# A nanobody at the surface of an NTR domain-containing protein

The target was an NTR domain-containing protein from Adineta steineri.

Target sequence: MMYSLLLFTVLIGSTISCKCAMHPALNEDFQKTHTIFMGSVVSKSQSPTLIDAVEYTMKVEEAYKGTSVGAILIVRARVNGASCGIGDISVGDHWQMWLSEDGTTNSCTRSTSDINENRAELQQLANQ

Starting nanobody, numbered sequentially along the chain: EVQLVESGGGLVQAGGSLRLSCVASGIGARIYTAAWYRQPPGNERDWVATINSAQPYYADSVKGRFTVSRDNAKNTLYLQMNSLEPEDTATYYCWDYGAAIWGQGTLVTVSS

Co-folded model of the target and the binder:
């Protein structure tokens, strides 16, 4: 009497993925972040200095920290989520950006396409 | 380490011109994406111009009078300032996005 043994091979794949720490409280994160604004993307190109990243030229429409309305800033971010990228942003898109001093951001920051996220609190923090 | 050094500031009469330079030096120094800012006496540092990989952008107060340009072979950023006004009096700083550093500034004084 022969029993057929069905071998199910469970493939535990190691995926390289972006893993983020929890954000600090909003006020703490505001204090630690160099530049915070809401703006629109006016152009984009491949970054000449950060591999696999896009260089976004952005116009500041609302300034919360480290910049002023009407300024043109350079934002650099990767596209690929596994590299903590923020996706492929289009010209004309509006984003709330949380930047390091070098103008970089990633998916572990509070940078978001939801431009209304925390907006009232950000406006209050900016006026202090 | 990369360093930025601005030069070309000085005293000029209203209606005159100046050319500012910002030279990047150090291992791996290159200026691609950069900006000019200025700080008038007793005031905040204001954005003047940004140059990305394709084209320049200007604050409304300087459009048509100022031109930012880059010489990649010399690792140098320029600001050509024409039709200068007393309101242009400030310390001018360059900012390099790649190195995330400021220069030390160069003083421009425009007399009436």
């Amino acid at each position: 009497m022969m029993y057929s043994l069905l071998l199910f091979t469970v493939l535990i794949g190691s995926t390289i993925s972006c893993k983020c720490a929890m954000h600090p409280a909003l006020n703490e994160d505001f204090q630690k972040t160099h530049t915070i604004f809401m703006g629109s993307v006016v152009s984009k190109s491949q970054s000449p200095t950060l591999i696999d990243a896009v260089e976004y030229t952005m116009k500041v429409e609302e300034a919360y920290k480290g910049t002023s309305v009407g300024a043109i800033l350079i934002v650099r971010a990767r596209v690929n989520g596994a590299s903590c990228g923020i996706g492929d942003i289009s010209v004309g898109d509006h984003w709330q950006m949380w930047l390091s001093e070098d103008g970089t951001t990633n998916s572990c920051t509070r940078s978001t396409s939801d431009i209304n996220e925390n907006r009232a609190e950000l406006q209050q923090l900016a006026n202090q | 380490e990369v360093q930025l050094v601005e030069s070309g500031g000085g005293l000029v009469q209203a209606g005159g011109s100046l050319r500012l330079s910002c030279v990047a030096s150090g291992i791996g120094a290159r200026i691609y994406t950069a900006a000019w800012y200025r700080q008038p006496p007793g005031n905040e540092r204001d954005w003047v111009a940004t140059i990305n990989s394709a084209q320049p952008y200007y604050a409304d107060s300087v459009k048509g009078r100022f031109t930012v340009s880059r010489d990649n072979a010399k690792n140098t950023l320029y600001l050509q300032m024409n039709s200068l006004e007393p309101e242009d009096t400030a310390t001018y700083y360059c900012w390099d996005y790649g190195a995330a550093i400021w220069g030390q500034g160069t003083l421009v004084t425009v007399s009436s």

All structures and binding outcomes here came from computational prediction, and none was measured in an experiment.

## CDR1, CDR2 and the target strand carrying E55

The first variant carried S53R in CDR2, and its predicted binding was far weaker than that of the starting design. The binder's S53 had only grazed target S45, yet with arginine there the nanobody could not be placed reliably. The long, charged side chain may have been hard to accommodate, though so light a contact explained little.

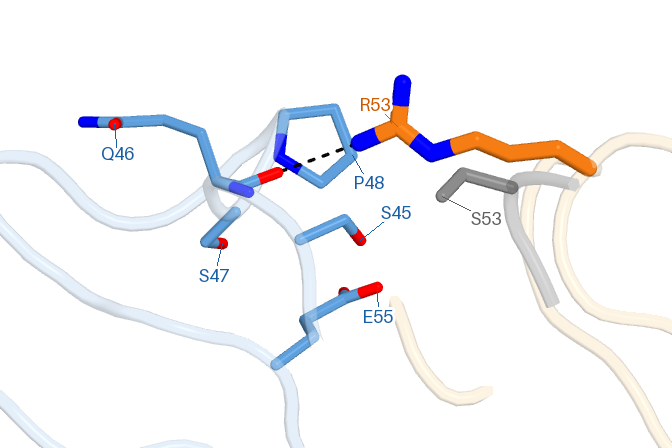
S53R near target S45, P48 and E55, with the old side chain in gray, the new one in orange and target residues in blue. The close-ups each come from a single predicted structure, whose polar contacts are dashed; the text counts only contacts that most of the models share.

T33S/S53G was predicted to be harmful. In CDR1, the binder's T33 had rested against target E55 and hydrogen-bonded to it. Serine keeps the hydroxyl that such a bond needs, but the variant had no dependable pose, and the two substitutions could not be judged separately.

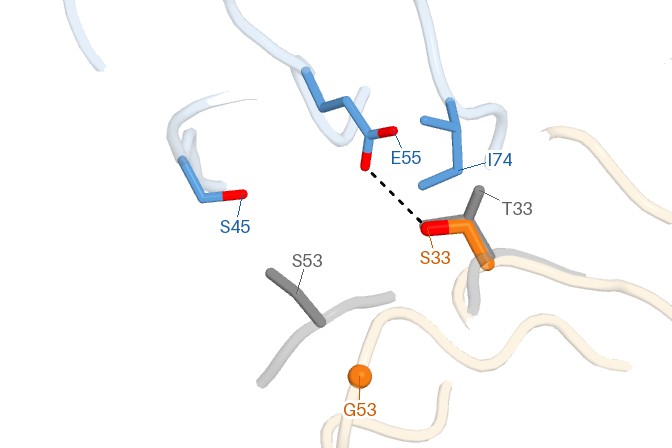
T33S/S53G with target S45, E55 and I74.

## CDR3, CDR1 and the target loops

With W95N/A100D in CDR3, predicted binding fell sharply. The binder's W95 had lain against target E101, and its A100 against target D102. The variant, whose position on the target was uncertain, gave up a large ring and introduced a negative charge where an acidic loop had been close by. Either change could have been costly.

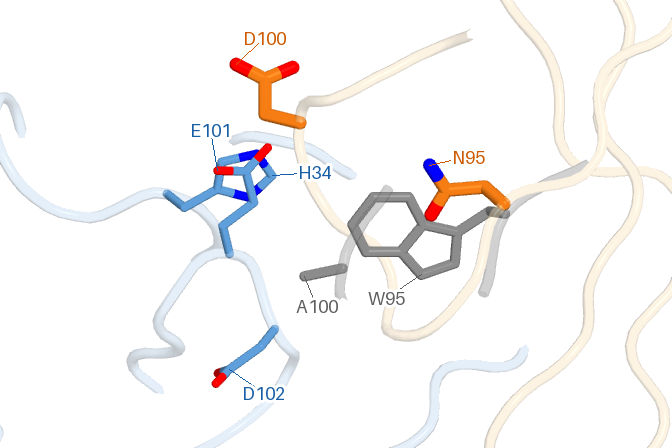
W95N/A100D laid onto the earlier design's pose, with target H34, E101 and D102.

Y32W/W95A was predicted to be very harmful, and no convincing complex emerged. The binder's Y32, in CDR1, had leaned on target P48, a common pairing of an aromatic ring with proline. Two variants had now fared badly without W95, but each contained a second substitution.

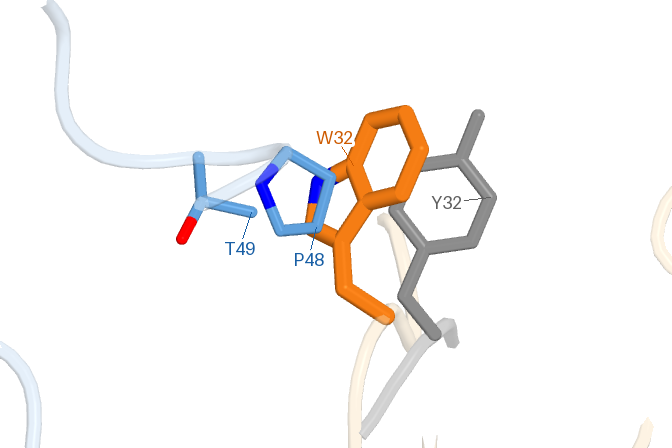
Y32W laid onto the earlier design's pose, beside target P48 and T49.

## The nonpolar patch around target I72 and I74

N52V in CDR2 gave stronger predicted binding and became the running best. The binder's asparagine had hydrogen-bonded to target S43 and T57, whereas valine sat against target I74. Two other contacts faded, between binder T50 and target I74 and between binder Y57 and target V42. Exposed hydrogen bonds often contribute little because water can supply the same bonds, so covering the isoleucine with a compact nonpolar group was plausibly the better trade.

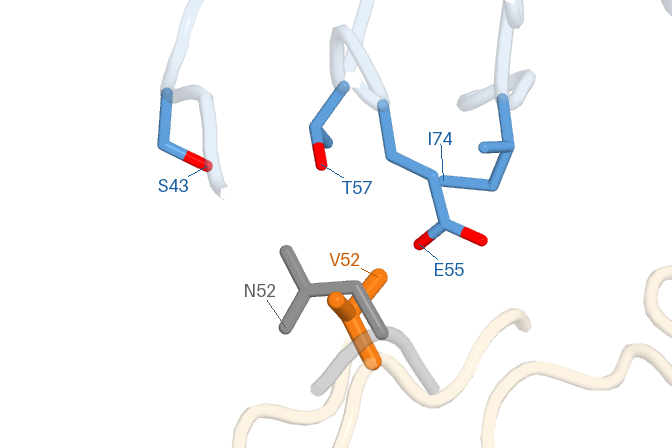
N52V among target S43, E55, T57 and I74.

Adding T33W/W95H made predicted binding much weaker. In the running best, binder T33 touched target I74 and binder W95 touched target D102. Tryptophan may have crowded the threonine's place, while histidine offered less surface than the ring it replaced, but no trustworthy pose was available to test either idea.

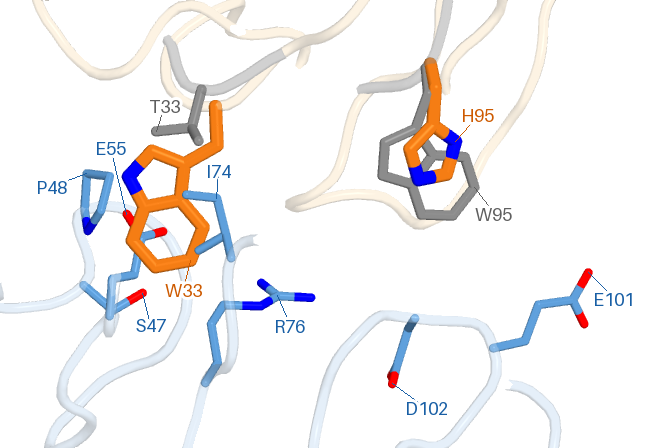
T33W/W95H laid onto the earlier design's pose, with target P48, E55, I74, R76 and D102.

Y57W/Y97V was predicted to be helpful, and both substitutions were carried forward. In CDR2, the binder's W57 kept the tyrosine's contacts with target T57 and I72 and also reached V42. In CDR3, its V97 gave up the tyrosine's hydrogen bond to the backbone of target I74 but nestled against both I74 and R76. The binder's backbone hydrogen bond to R76 survived. Valine probably suited the isoleucine and the hydrocarbon stem of the arginine.

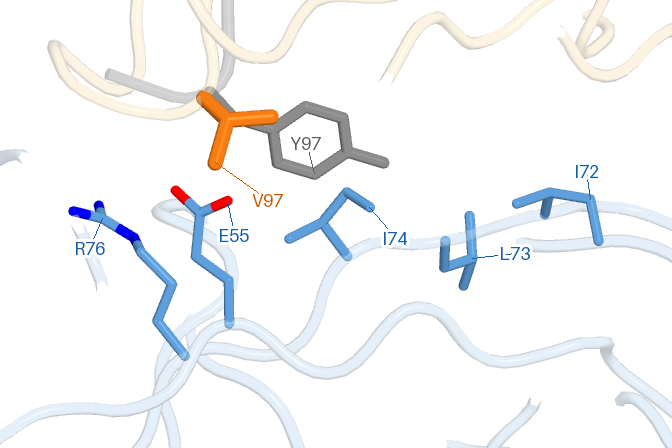
Y97V with target E55, I72, L73, I74 and R76.

The reversion W57Y was predicted to be harmless, with no real gain either, so the running best kept tryptophan. Tyrosine still covered target T57 and I72 and missed only V42. This comparison separated the preceding pair: since either ring served at binder position 57, the improvement most likely came from Y97V.

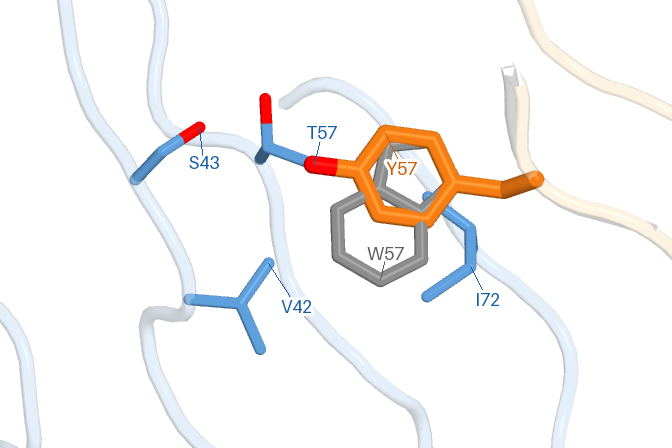
W57Y with target V42, S43, T57 and I72.

For V52I/W57N, predicted binding was far weaker and the pose unresolved. The binder's V52 had by now only brushed target T57 and I74, while its W57 spanned V42, T57 and I72. A small, polar asparagine would be a poor cover for that largely nonpolar surface, although the isoleucine may have shared the blame.

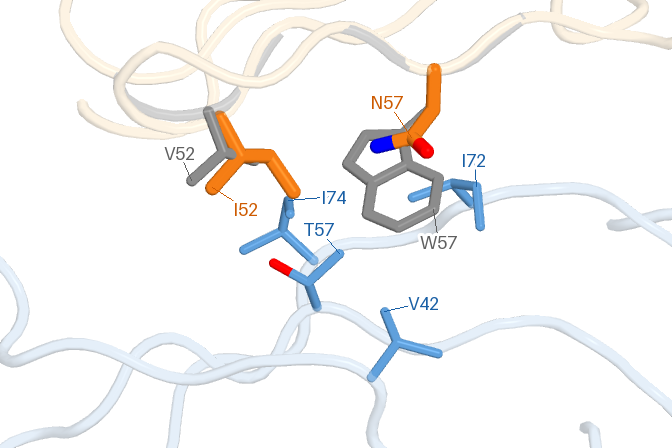
V52I/W57N laid onto the earlier design's pose, with target V42, T57, I72 and I74.

T50I, also in CDR2, weakened predicted binding. Both side chains touched target I72 and I74, but only threonine could hydrogen-bond to the backbone of I72. Binder V52 moved closer to target I74, while binder Y32 left target P48, T33 lost its bond to target E55, and V97 lost its backbone bond to target R76. The threonine hydroxyl thus seemed to hold the nanobody in register, a job that extra nonpolar surface could not do.

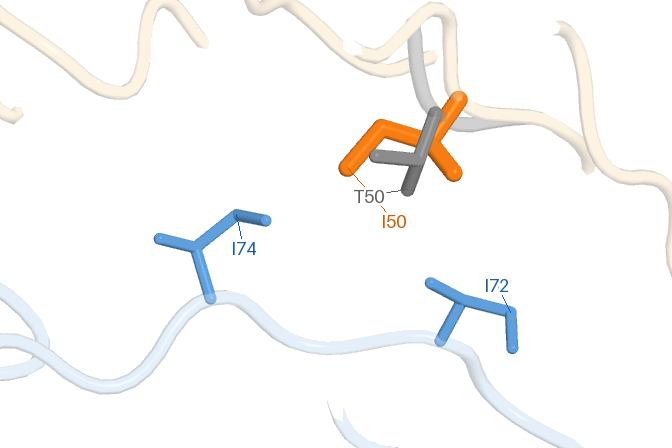
T50I beside target I72 and I74.

## Around target P48, E55 and R76

On its own, T33Y was predicted to be very harmful. The binder's threonine had hydrogen-bonded to target E55 and touched I74. Tyrosine bonded to target S45 instead and spread over P48, E55 and I74. Binder V52 again settled against target I74, and binder W95 lost target D102. Broader contact was therefore no guarantee of improvement, and the position appeared to prefer a small side chain able to bond with E55.

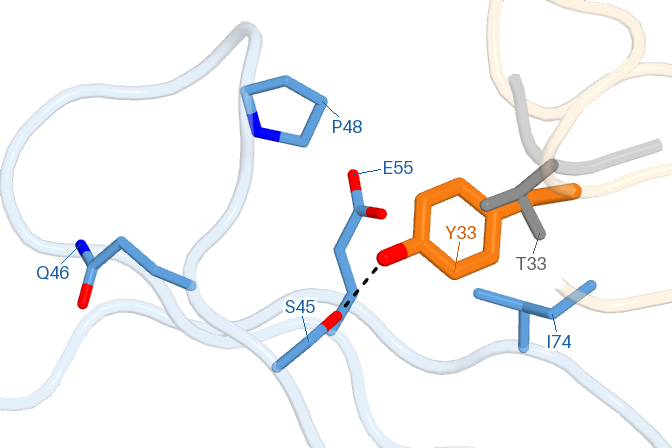
T33Y with target S45, P48, E55 and I74.

Predicted binding also dropped steeply with Y32S/G98P. The binder's S32 made no lasting contact where tyrosine had met target P48. In CDR3, G98 had formed a backbone hydrogen bond to target R76, but proline only skimmed T49 and R76, and the backbone bond from binder V97 vanished too. Proline lacks an amide hydrogen and restricts the backbone, which could explain the lost bonds, though the missing ring may also have mattered.

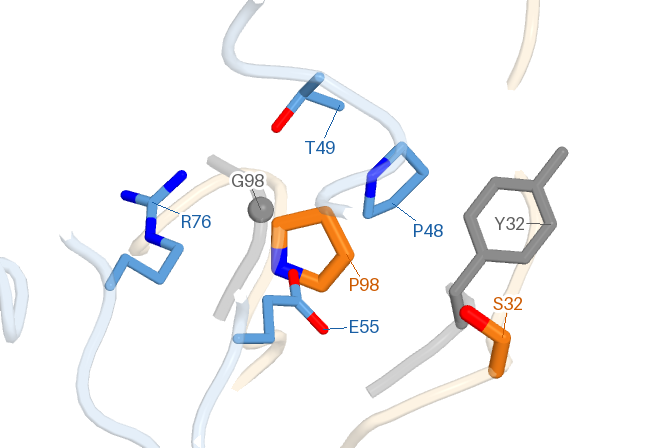
Y32S/G98P with target P48, T49, E55 and R76.

## CDR1 and CDR2 around target E55 and I74

T33S/S53G was tried again, now alongside N52V, Y57W and Y97V, and it strengthened predicted binding, becoming the running best. The binder's S33 preserved both the hydrogen bond to target E55 and the contact with I74. Position 53 had no persistent contact before or after. Binder V52 and W95 closed in on target I74, while W57 let go of target V42. The smaller residues may have let the nanobody settle around I74, but neither could be credited alone. The same pair had been predicted to harm the starting design, so its effect depended on the surrounding sequence.

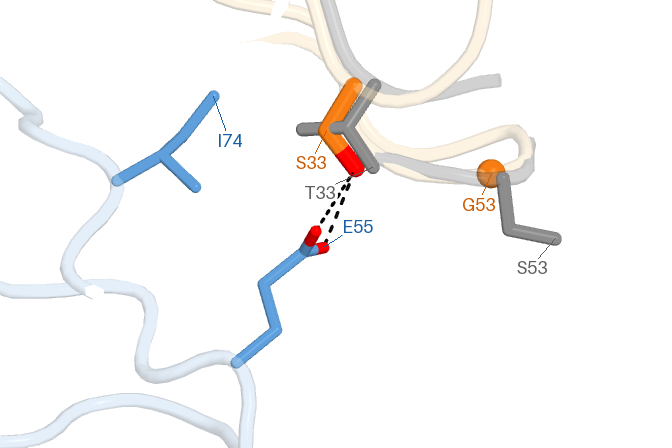
T33S/S53G with target E55 and I74.

V52P was predicted to be harmful. Proline still touched target I74, the binder's framework residue W47 gained a hydrogen bond to the backbone of target I72, and binder W57 regained target V42. These contacts did not explain the decline, which might have reflected strain in CDR2.

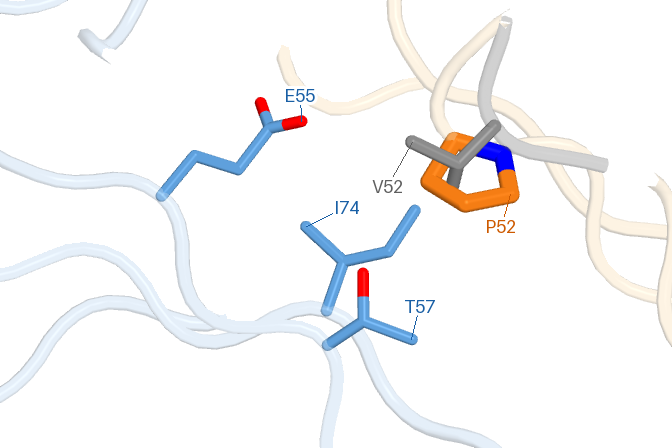
V52P with target E55, T57 and I74.

A34L/V97N left predicted binding much weaker. In CDR1, the binder's A34 had just reached target I74, and leucine made no stable contact. The binder's N97 touched I74 and bonded to its backbone, but lost both of valine's interactions with target R76. Binder T50 and W95 also slipped off I74. Either substitution could have loosened the cluster around that isoleucine.

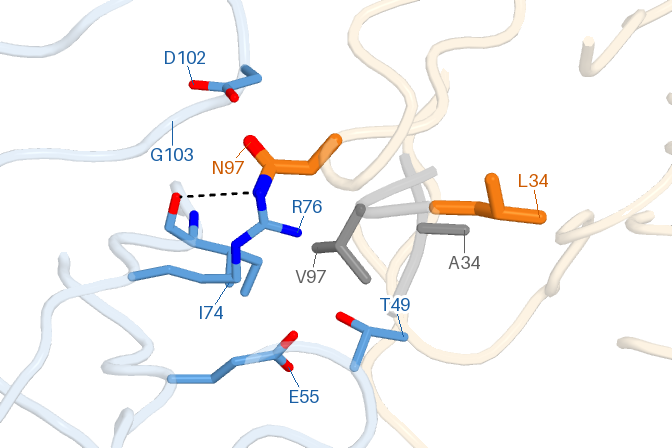
A34L/V97N with target T49, E55, I74, R76 and D102.

The combination Y32W/V52I was predicted to be highly harmful and yielded no reliable placement. The binder's Y32 had been resting on target P48 and T49, and its V52 on target I74. Both replacements were larger, so crowding was a reasonable guess. Each had appeared in an earlier poor variant, but never alone.

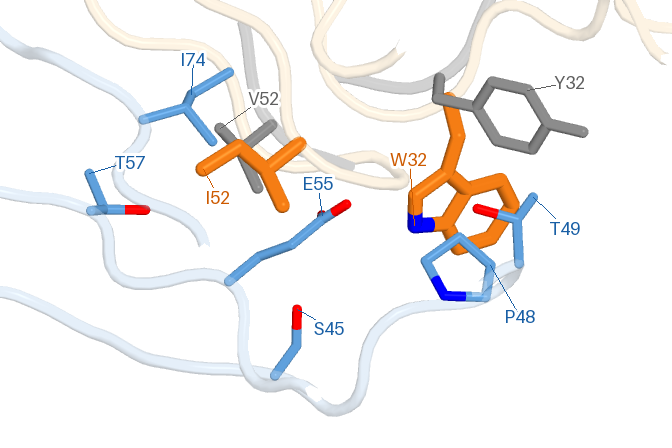
Y32W/V52I with target P48, T49, E55, T57 and I74.

With Y32L/S33R, predicted binding was far weaker. The binder's L32 failed to hold target P48 and T49. Arginine might have been expected to pair with target E55, but it bonded to S45 and T57 instead, abandoning serine's contacts with E55 and I74. Binder V97 picked up target E55, while W47 lost target G70 and V52 lost target I74, suggesting that the interface had shifted.

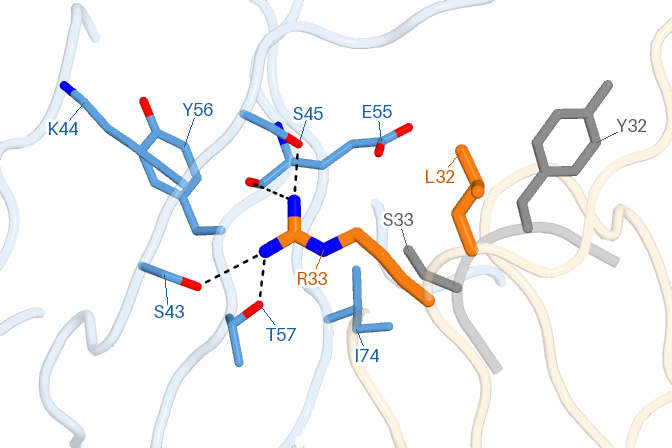
Y32L/S33R with target S45, E55, T57 and I74.

Y32N/S33A was likewise predicted to do great harm. The binder's A33 still touched target I74 but had no hydroxyl for E55. Its N32 took over hydrogen bonding to E55 and stayed on target P48, though not T49. Again binder V97 gained target E55 and W47 lost target G70. A bond to E55 from the neighboring position was evidently not enough to offset the combined loss of ring and hydroxyl.

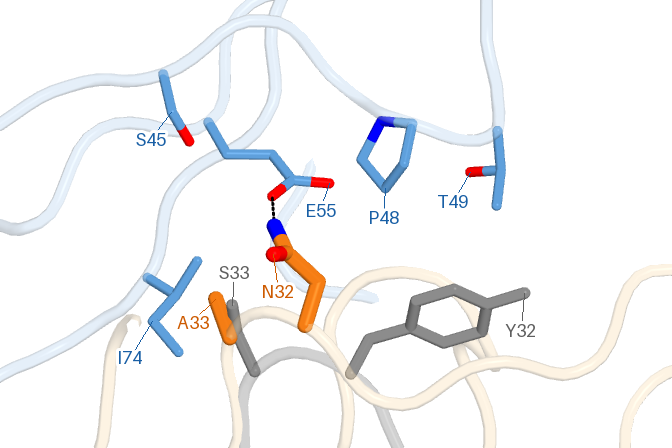
Y32N/S33A with target S45, P48, T49, E55 and I74.

S33Y/W57I greatly weakened predicted binding, leaving the pose in doubt. The substitutions removed the binder's small hydrogen-bonding partner for target E55 and its ring over target T57 and I72. Tyrosine at position 33 had already fared badly alone, so this variant said little about isoleucine at position 57.

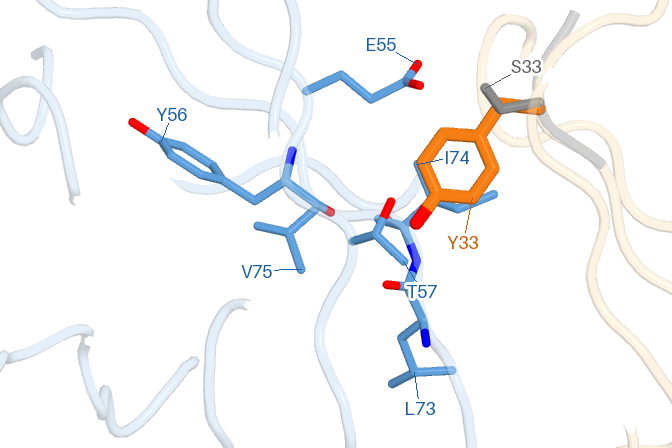
S33Y laid onto the earlier design's pose, with target E55, T57, L73 and I74.

## The whole interface

The best design overall carried T33S/N52V/S53G/Y57W/Y97V. Its predicted binding was far stronger than that of the starting nanobody, and its interface was modelled with confidence.

Final sequence: EVQLVESGGGLVQAGGSLRLSCVASGIGARIYSAAWYRQPPGNERDWVATIVGAQPWYADSVKGRFTVSRDNAKNTLYLQMNSLEPEDTATYYCWDVGAAIWGQGTLVTVSS

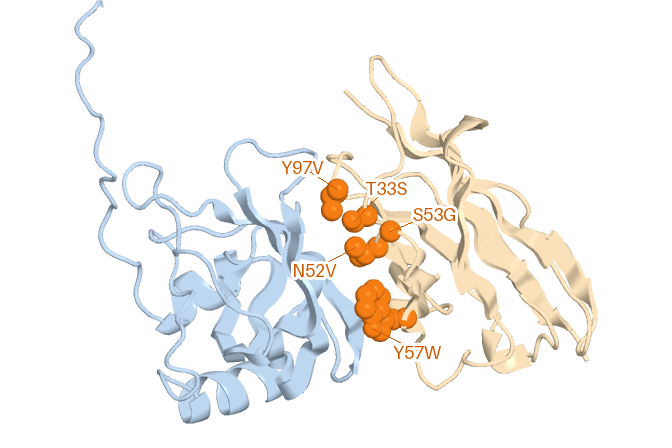
The final complex, with the target in pale blue, the binder in pale orange and side chains that differ from the start as orange spheres.

The predictions favored a binder built around the target strand containing I72 and I74. Binder S33, T50, V52, W95 and V97 all converged on target I74, with compact, nonpolar valines preferred at positions 52 and 97. Beside them, binder W47 covered target G70, A71 and I72, and either tyrosine or tryptophan at position 57 covered target T57 and I72.

The favored polar contacts were specific. They ran from a small hydroxyl side chain at binder position 33 to target E55, from binder T50 to the backbone of target I72, and from the CDR3 backbone to target R76. At the edges, binder Y32 lay on target P48 and T49, and the binder's framework W102 hydrogen-bonded to target E101.

The predictions argued against bulk at binder position 33, isoleucine at 50, proline at 52 and arginine at 53. They also favored keeping Y32, W95 and G98, though less directly, because those residues were only ever replaced together with another.